A tryptophan on a helix, flanked by charged side chains, marked the site on this Roadblock/LAMTOR2 domain-containing protein from Methanosarcinales. The binder was a nanobody, numbered here sequentially along its chain. Every structure and binding effect described was predicted by computer, and none was measured in a laboratory.

Target sequence: MSRKNTLDNMFQWVRQDLSNIGGVKMSLVASRDGYIFSQPDKSNTEKYTKASATLLRTADNAMSKSGQNCLKRVIIDYPNERLIATRAGPKALVAVLIEPNTELDHIIPELDRAAWKVQEIL

Starting nanobody: QVKLEESGGGLVQAGGSLRLSCAASGSTSSISIWGWFRQAPGKEREFVADISSKGGTAYYADSVKGRFTIYRDNYKNTVYLQMNSLKPEDTAVYYCNAFLISTGQYYWGQGTQVTVSS

In the starting model, the binder's CDR2 lay against target Trp116, with Asp50 forming a salt bridge to target Arg113. Ile33 of CDR1 also met Trp116, while CDR3 reached target Met10 and Trp13. Each candidate was built on the best design so far and compared with it.

The first candidate, Ile51Arg with Gly104Ser, was disfavored by the calculation. Binder Ile51 and Gly104 had only grazed target Trp116 and Trp13, respectively. No reliable pose emerged, and such light contacts did not explain why.

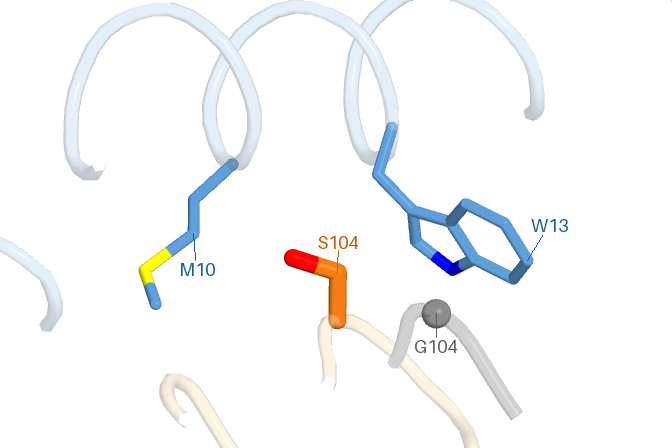
Gly104Ser near target Met10 and Trp13, with the old side chain in gray, the new one in orange and target residues in blue. Dashes in these pictures mark polar contacts in a single prediction; the text follows the consensus of the predictions, so the two can differ.

Ser52Asp with Tyr106Ile was also disfavored, leaving the pose uncertain. Binder Ser52 had hydrogen-bonded to target Glu120, which an aspartate might repel. Isoleucine could not reproduce the hydrogen bonds from Tyr106 to target Asp17 and Lys117.

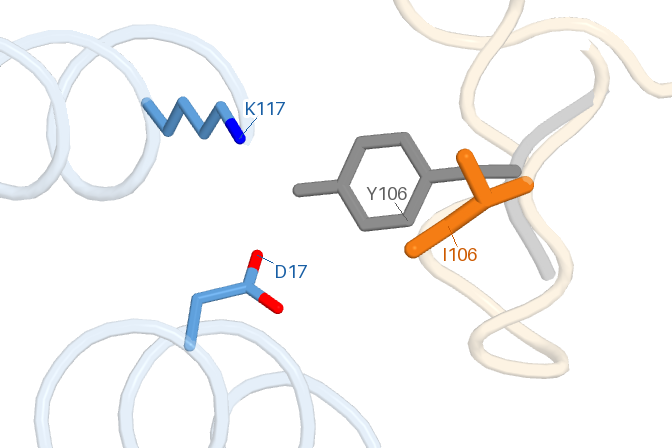
Tyr106Ile laid onto the earlier pose, with target Asp17 and Lys117.

The calculation disfavored Tyr59Gln with Phe99Leu. Binder Tyr59 had covered target Asp112, Arg113 and Trp116, and Phe99 had rested on target Trp13. Removing both rings may have cost too much packing, though no dependable pose was available to show it.

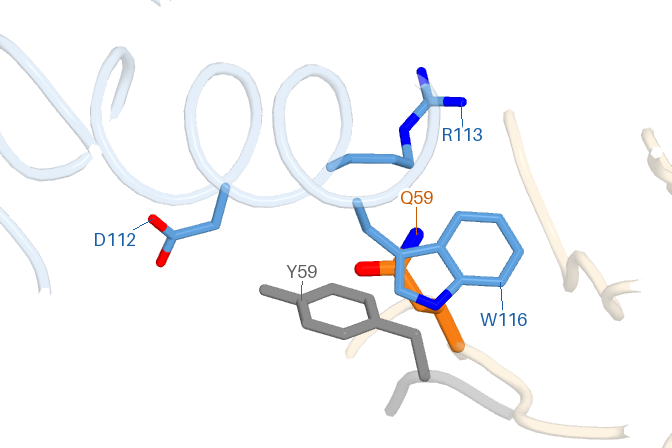
Tyr59Gln with target Asp112, Arg113 and Trp116.

Ile101Gly, tried alone, was disfavored and gave no convincing pose. The CDR3 isoleucine had touched target Met10 and Ile121. Glycine offered no side chain to either and may have loosened the loop.

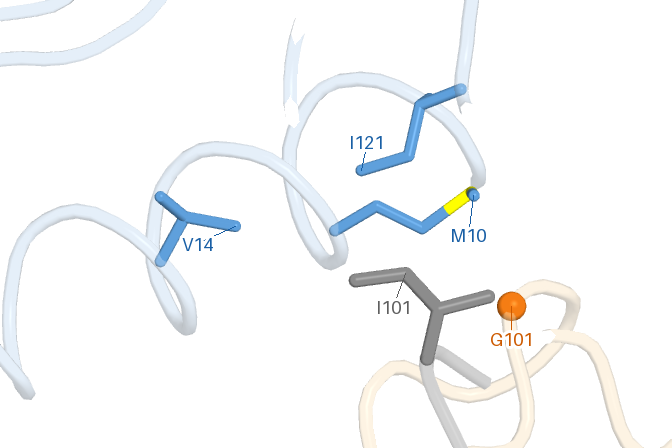
Ile101Gly with target Met10, Val14 and Ile121.

Ile33Phe was strongly favored by the calculation and became the best design so far. Isoleucine had contacted target Trp116 and Lys117, and phenylalanine kept both while reaching Glu120 and Ile121. The ring probably filled the space along this helix better, outweighing a lost hydrogen bond from binder Tyr106 to Lys117.

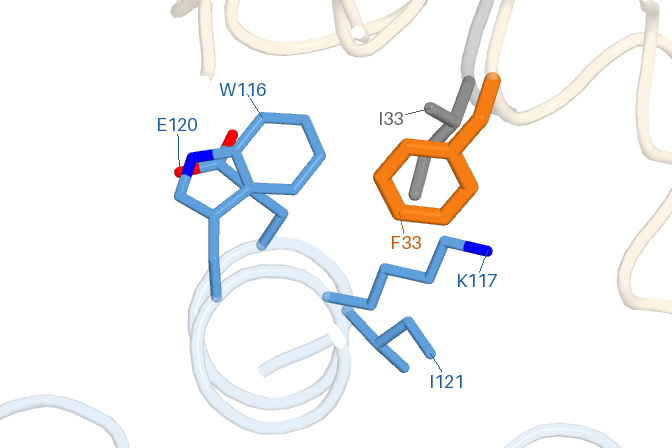
Ile33Phe with target Trp116, Lys117, Glu120 and Ile121.

Ile101Ala with Thr103Ser was favored, and both were carried forward. Alanine kept target Met10 but released Ile121, while position 103 still only brushed target Trp13. New hydrogen bonds joined binder Lys54 to the target's Ile121 backbone, and the binder's Ser102 backbone to target Asn9. Smaller side chains may have let CDR3 settle, but neither replacement could be credited alone.

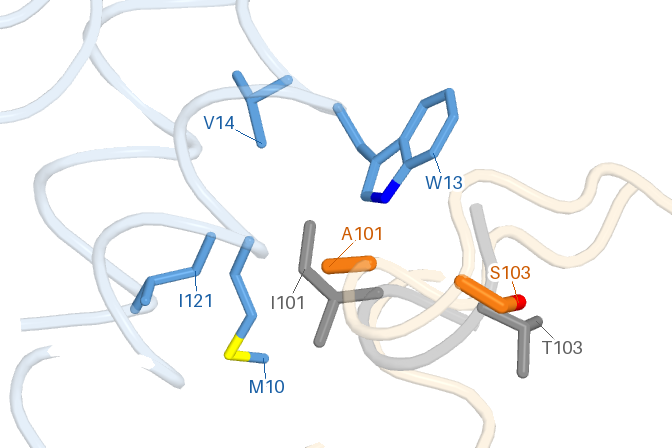
Ile101Ala and Thr103Ser with target Met10, Trp13, Val14 and Ile121.

The pairing of Tyr59Leu and Phe99Thr was disfavored. Leucine retained target Arg113 and Trp116 but lost Asp112, and threonine retained target Trp13 but lost Val14. New contacts elsewhere apparently did not make up for the missing rings.

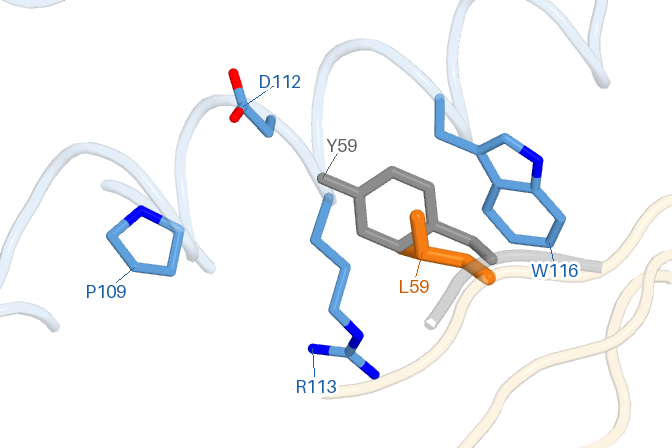
Tyr59Leu with target Pro109, Asp112, Arg113 and Trp116.

The calculation strongly disfavored Tyr59Asn with Ser103Trp, and could not place the binder reliably. Asparagine was probably too small to replace tyrosine across target Asp112, Arg113 and Trp116. Tryptophan may also have crowded a spot where serine had just skimmed target Trp13.

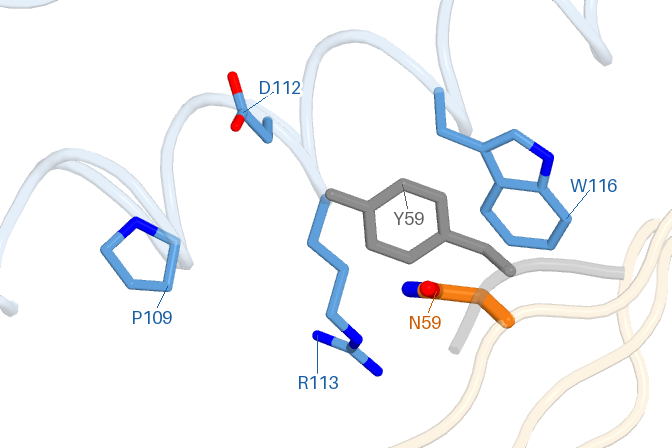
Tyr59Asn with target Pro109, Asp112, Arg113 and Trp116.

Ser32Ala with Tyr106Thr was favored and became the best design so far. Position 32 gained a faint contact with target Met10, while position 106 gave up its packing and hydrogen bond with target Asp17 and merely grazed Trp13. Any benefit seemed indirect: binder Phe33 now reached Trp13, framework Phe37 met target Arg113, and Thr57 hydrogen-bonded to target Trp116. Binder Lys54 lost its bond to the target's Ile121 backbone.

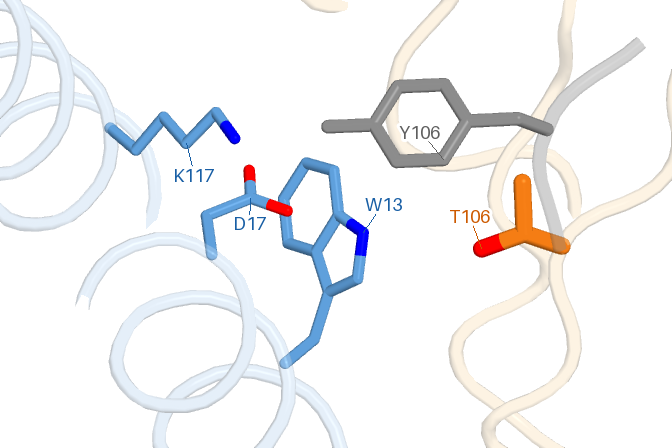
Tyr106Thr with target Trp13, Asp17 and Lys117.

Phe33Tyr with Tyr59Thr was strongly disfavored, and the binder adopted a different pose. Tyr33 left the space bordered by target Trp13, Lys117 and Ile121, hydrogen-bonding to the Pro109 backbone and resting on Arg113 and Trp116. Thr59 traded the former ring's packing for a hydrogen bond to Lys117. Either the added hydroxyl or the lost ring could have driven the shift.

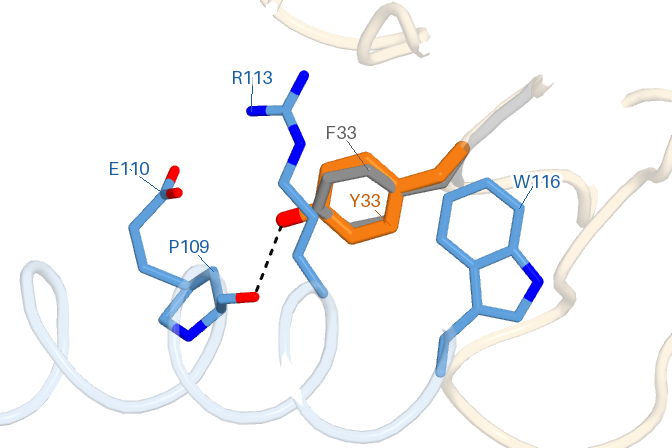
Phe33Tyr with target Pro109, Glu110, Arg113 and Trp116, the old binder laid onto the new pose.

Ser53Trp with Ala101Val was disfavored by the calculation. Neither residue at binder position 53 engaged the target steadily. Valine added target Thr6 to the existing Met10 contact, but binder Ser102 lost its backbone bond to target Asn9 and Lys54 its bond to the target's Leu122 backbone. The extra bulk may have nudged the loops.

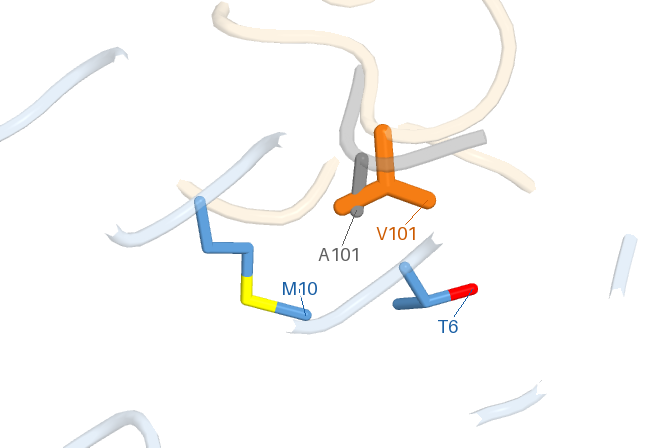
Ala101Val with target Thr6 and Met10.

The calculation strongly disfavored Phe33Trp with Gly104Ala. The larger ring gained target Met10 but lost Glu120, and Ala104 pressed on target Asn9, which glycine had scarcely met. Binder Asp50 gained a salt bridge to target Lys117, while Lys54 lost its Leu122 bond and approached the like-charged target Arg3. The added volume seemed to disturb the fit.

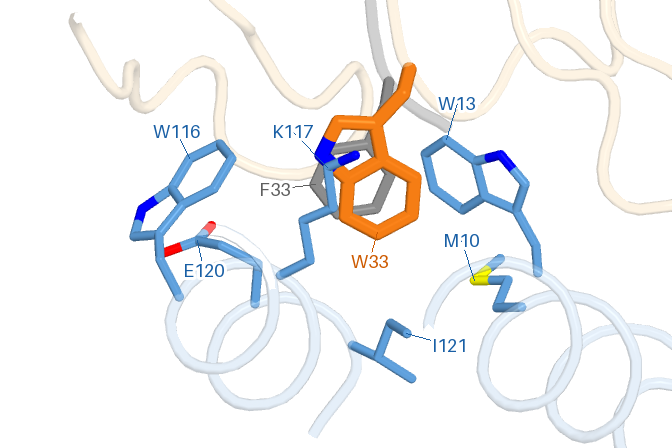
Phe33Trp with target Met10, Trp13, Trp116, Lys117, Glu120 and Ile121.

Asp50Leu with Phe99Leu was neither favored nor disfavored, and was not kept. Leu50 exchanged the salt bridge to target Arg113 for packing against Arg113, Trp116 and Lys117. Leu99 held target Met10 and Trp13 but lost Asn9. Nonpolar contact could apparently substitute for the charge pair, at least in this combination.

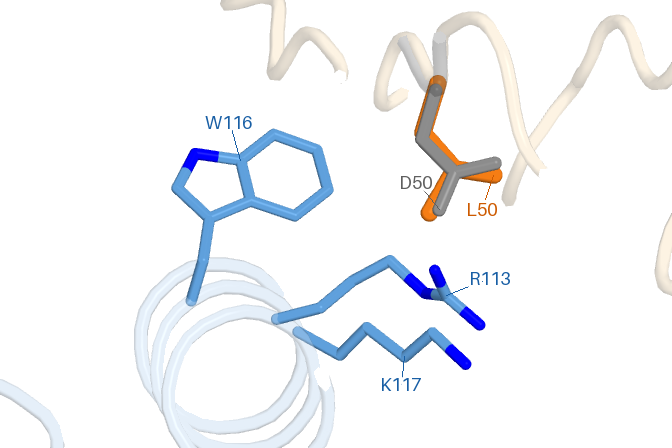
Asp50Leu with target Arg113, Trp116 and Lys117.

Phe33Leu with Ser103Thr was strongly disfavored. Leucine still met target Trp13, Trp116 and Lys117 but fell short of Glu120 and Ile121, and binder Thr57 lost its bond to Trp116. Position 103 stayed at the fringe of target Asn9, making the lost ring the likelier cause.

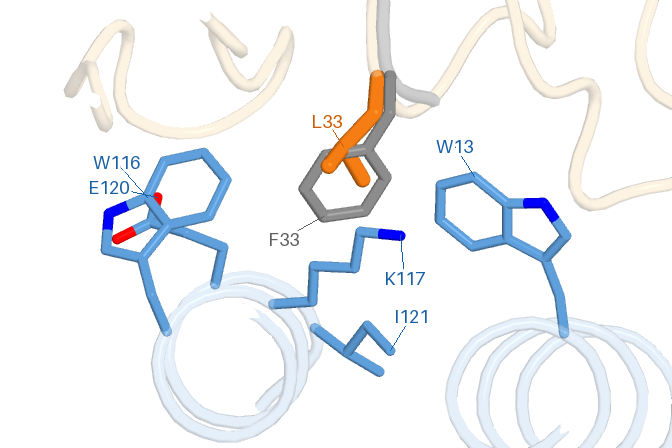
Phe33Leu with target Trp13, Trp116, Lys117, Glu120 and Ile121.

Ala32Lys with Tyr59Phe made little difference to the calculation and was not adopted. Lysine leaned more fully on target Met10, while binder Ser102 lost its bond to target Asn9. Phenylalanine preserved the contacts with target Asp112, Arg113 and Trp116, suggesting that the ring mattered more than the hydroxyl.

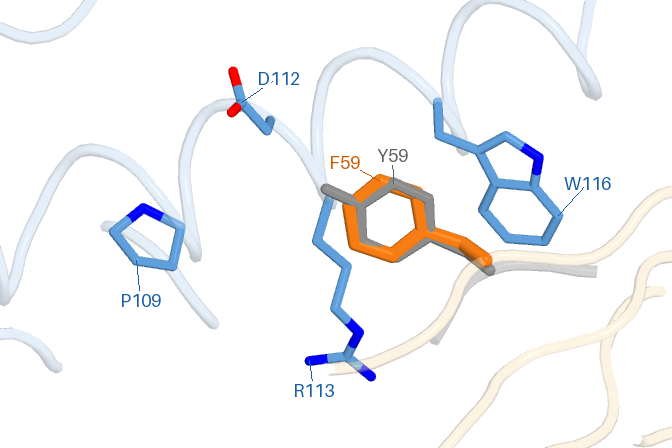
Tyr59Phe with target Pro109, Asp112, Arg113 and Trp116.

Asp50Trp with Thr57Ile was strongly disfavored and yielded no trustworthy pose. Tryptophan removed the charge that had paired with target Arg113 and may have been too large beside Trp116. Isoleucine lacked the hydroxyl with which Thr57 could bond to target Trp116 and Glu120.

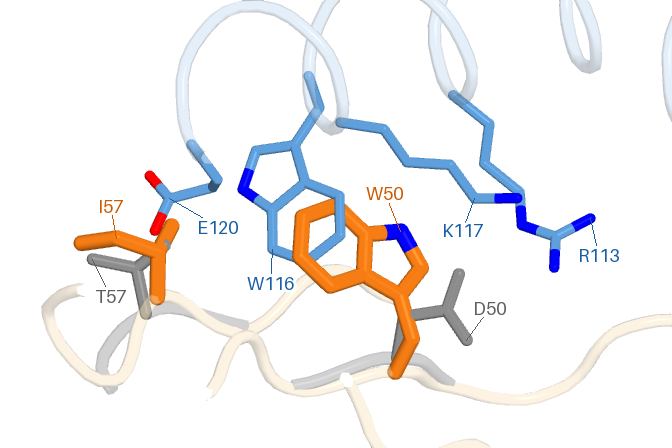
Asp50Trp and Thr57Ile laid onto the earlier pose, with target Arg113, Trp116, Lys117 and Glu120.

The calculation strongly disfavored Phe33Ile with Thr57Lys. Like leucine, isoleucine at position 33 failed to reach target Glu120 and Ile121. Lys57 lay against Glu120 without forming a salt bridge, and threonine's hydrogen bonds were gone. Both losses plausibly contributed.

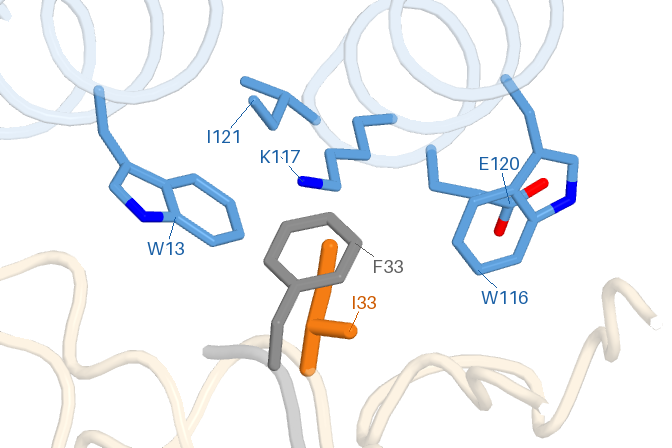
Phe33Ile with target Trp13, Trp116, Lys117, Glu120 and Ile121.

Tyr59Phe with Phe99Glu was disfavored. Phe59 again preserved tyrosine's contacts, so suspicion fell on the glutamate. It abandoned the packing on target Asn9, Met10 and Trp13 and formed a salt bridge with Lys117, at the price of sitting near the target's negatively charged Asp17.

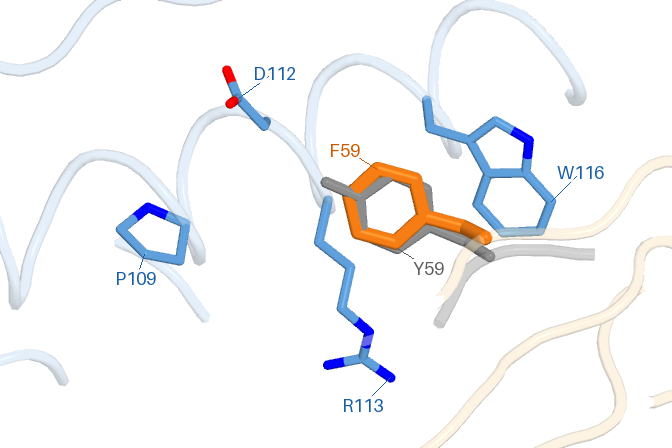
Tyr59Phe with target Pro109, Asp112, Arg113 and Trp116.

The best design overall carried Ser32Ala, Ile33Phe, Ile101Ala, Thr103Ser and Tyr106Thr. The calculation strongly favored it over the starting nanobody and modelled its interface with confidence.

Final nanobody: QVKLEESGGGLVQAGGSLRLSCAASGSTSSIAFWGWFRQAPGKEREFVADISSKGGTAYYADSVKGRFTIYRDNYKNTVYLQMNSLKPEDTAVYYCNAFLASSGQTYWGQGTQVTVSS

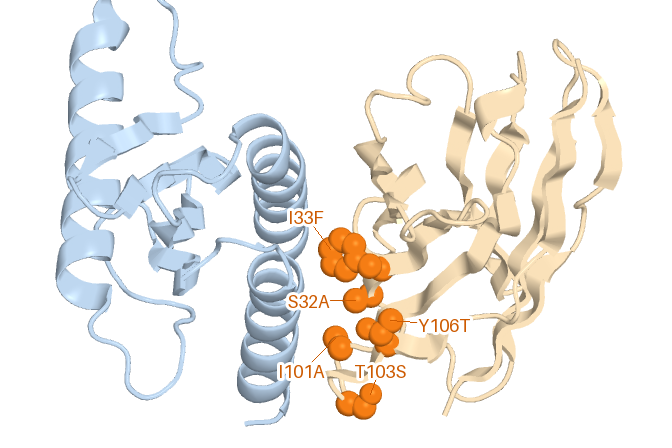
The whole final complex, with the target in pale blue, the binder in pale orange and side chains that differ from the start as orange spheres.

Above all, the predictions favored phenylalanine at binder position 33, spanning target Trp13, Trp116, Lys117, Glu120 and Ile121. It was the only gain isolated to one replacement, and candidates with smaller, larger or hydroxylated side chains there were strongly disfavored, though each carried a second change. They also favored tyrosine or phenylalanine at position 59, over target Arg113 and Trp116, and a sizeable nonpolar residue at 99, against target Met10 and Trp13.

Around that core, the preferred designs kept the small hydrogen-bonding Ser52 and Thr57 facing target Glu120, and framework Phe37 and Phe47 against target Arg113. Position 50 accepted aspartate or, in one pairing, leucine. Compact CDR3 side chains accompanied backbone hydrogen bonds to target Asn9, although glycine at 101 went too far. The calculations argued against giving up the ring at 59, placing an acid at 99, or adding tryptophan at 50 or 103, with the caution that these changes were only tried in pairs.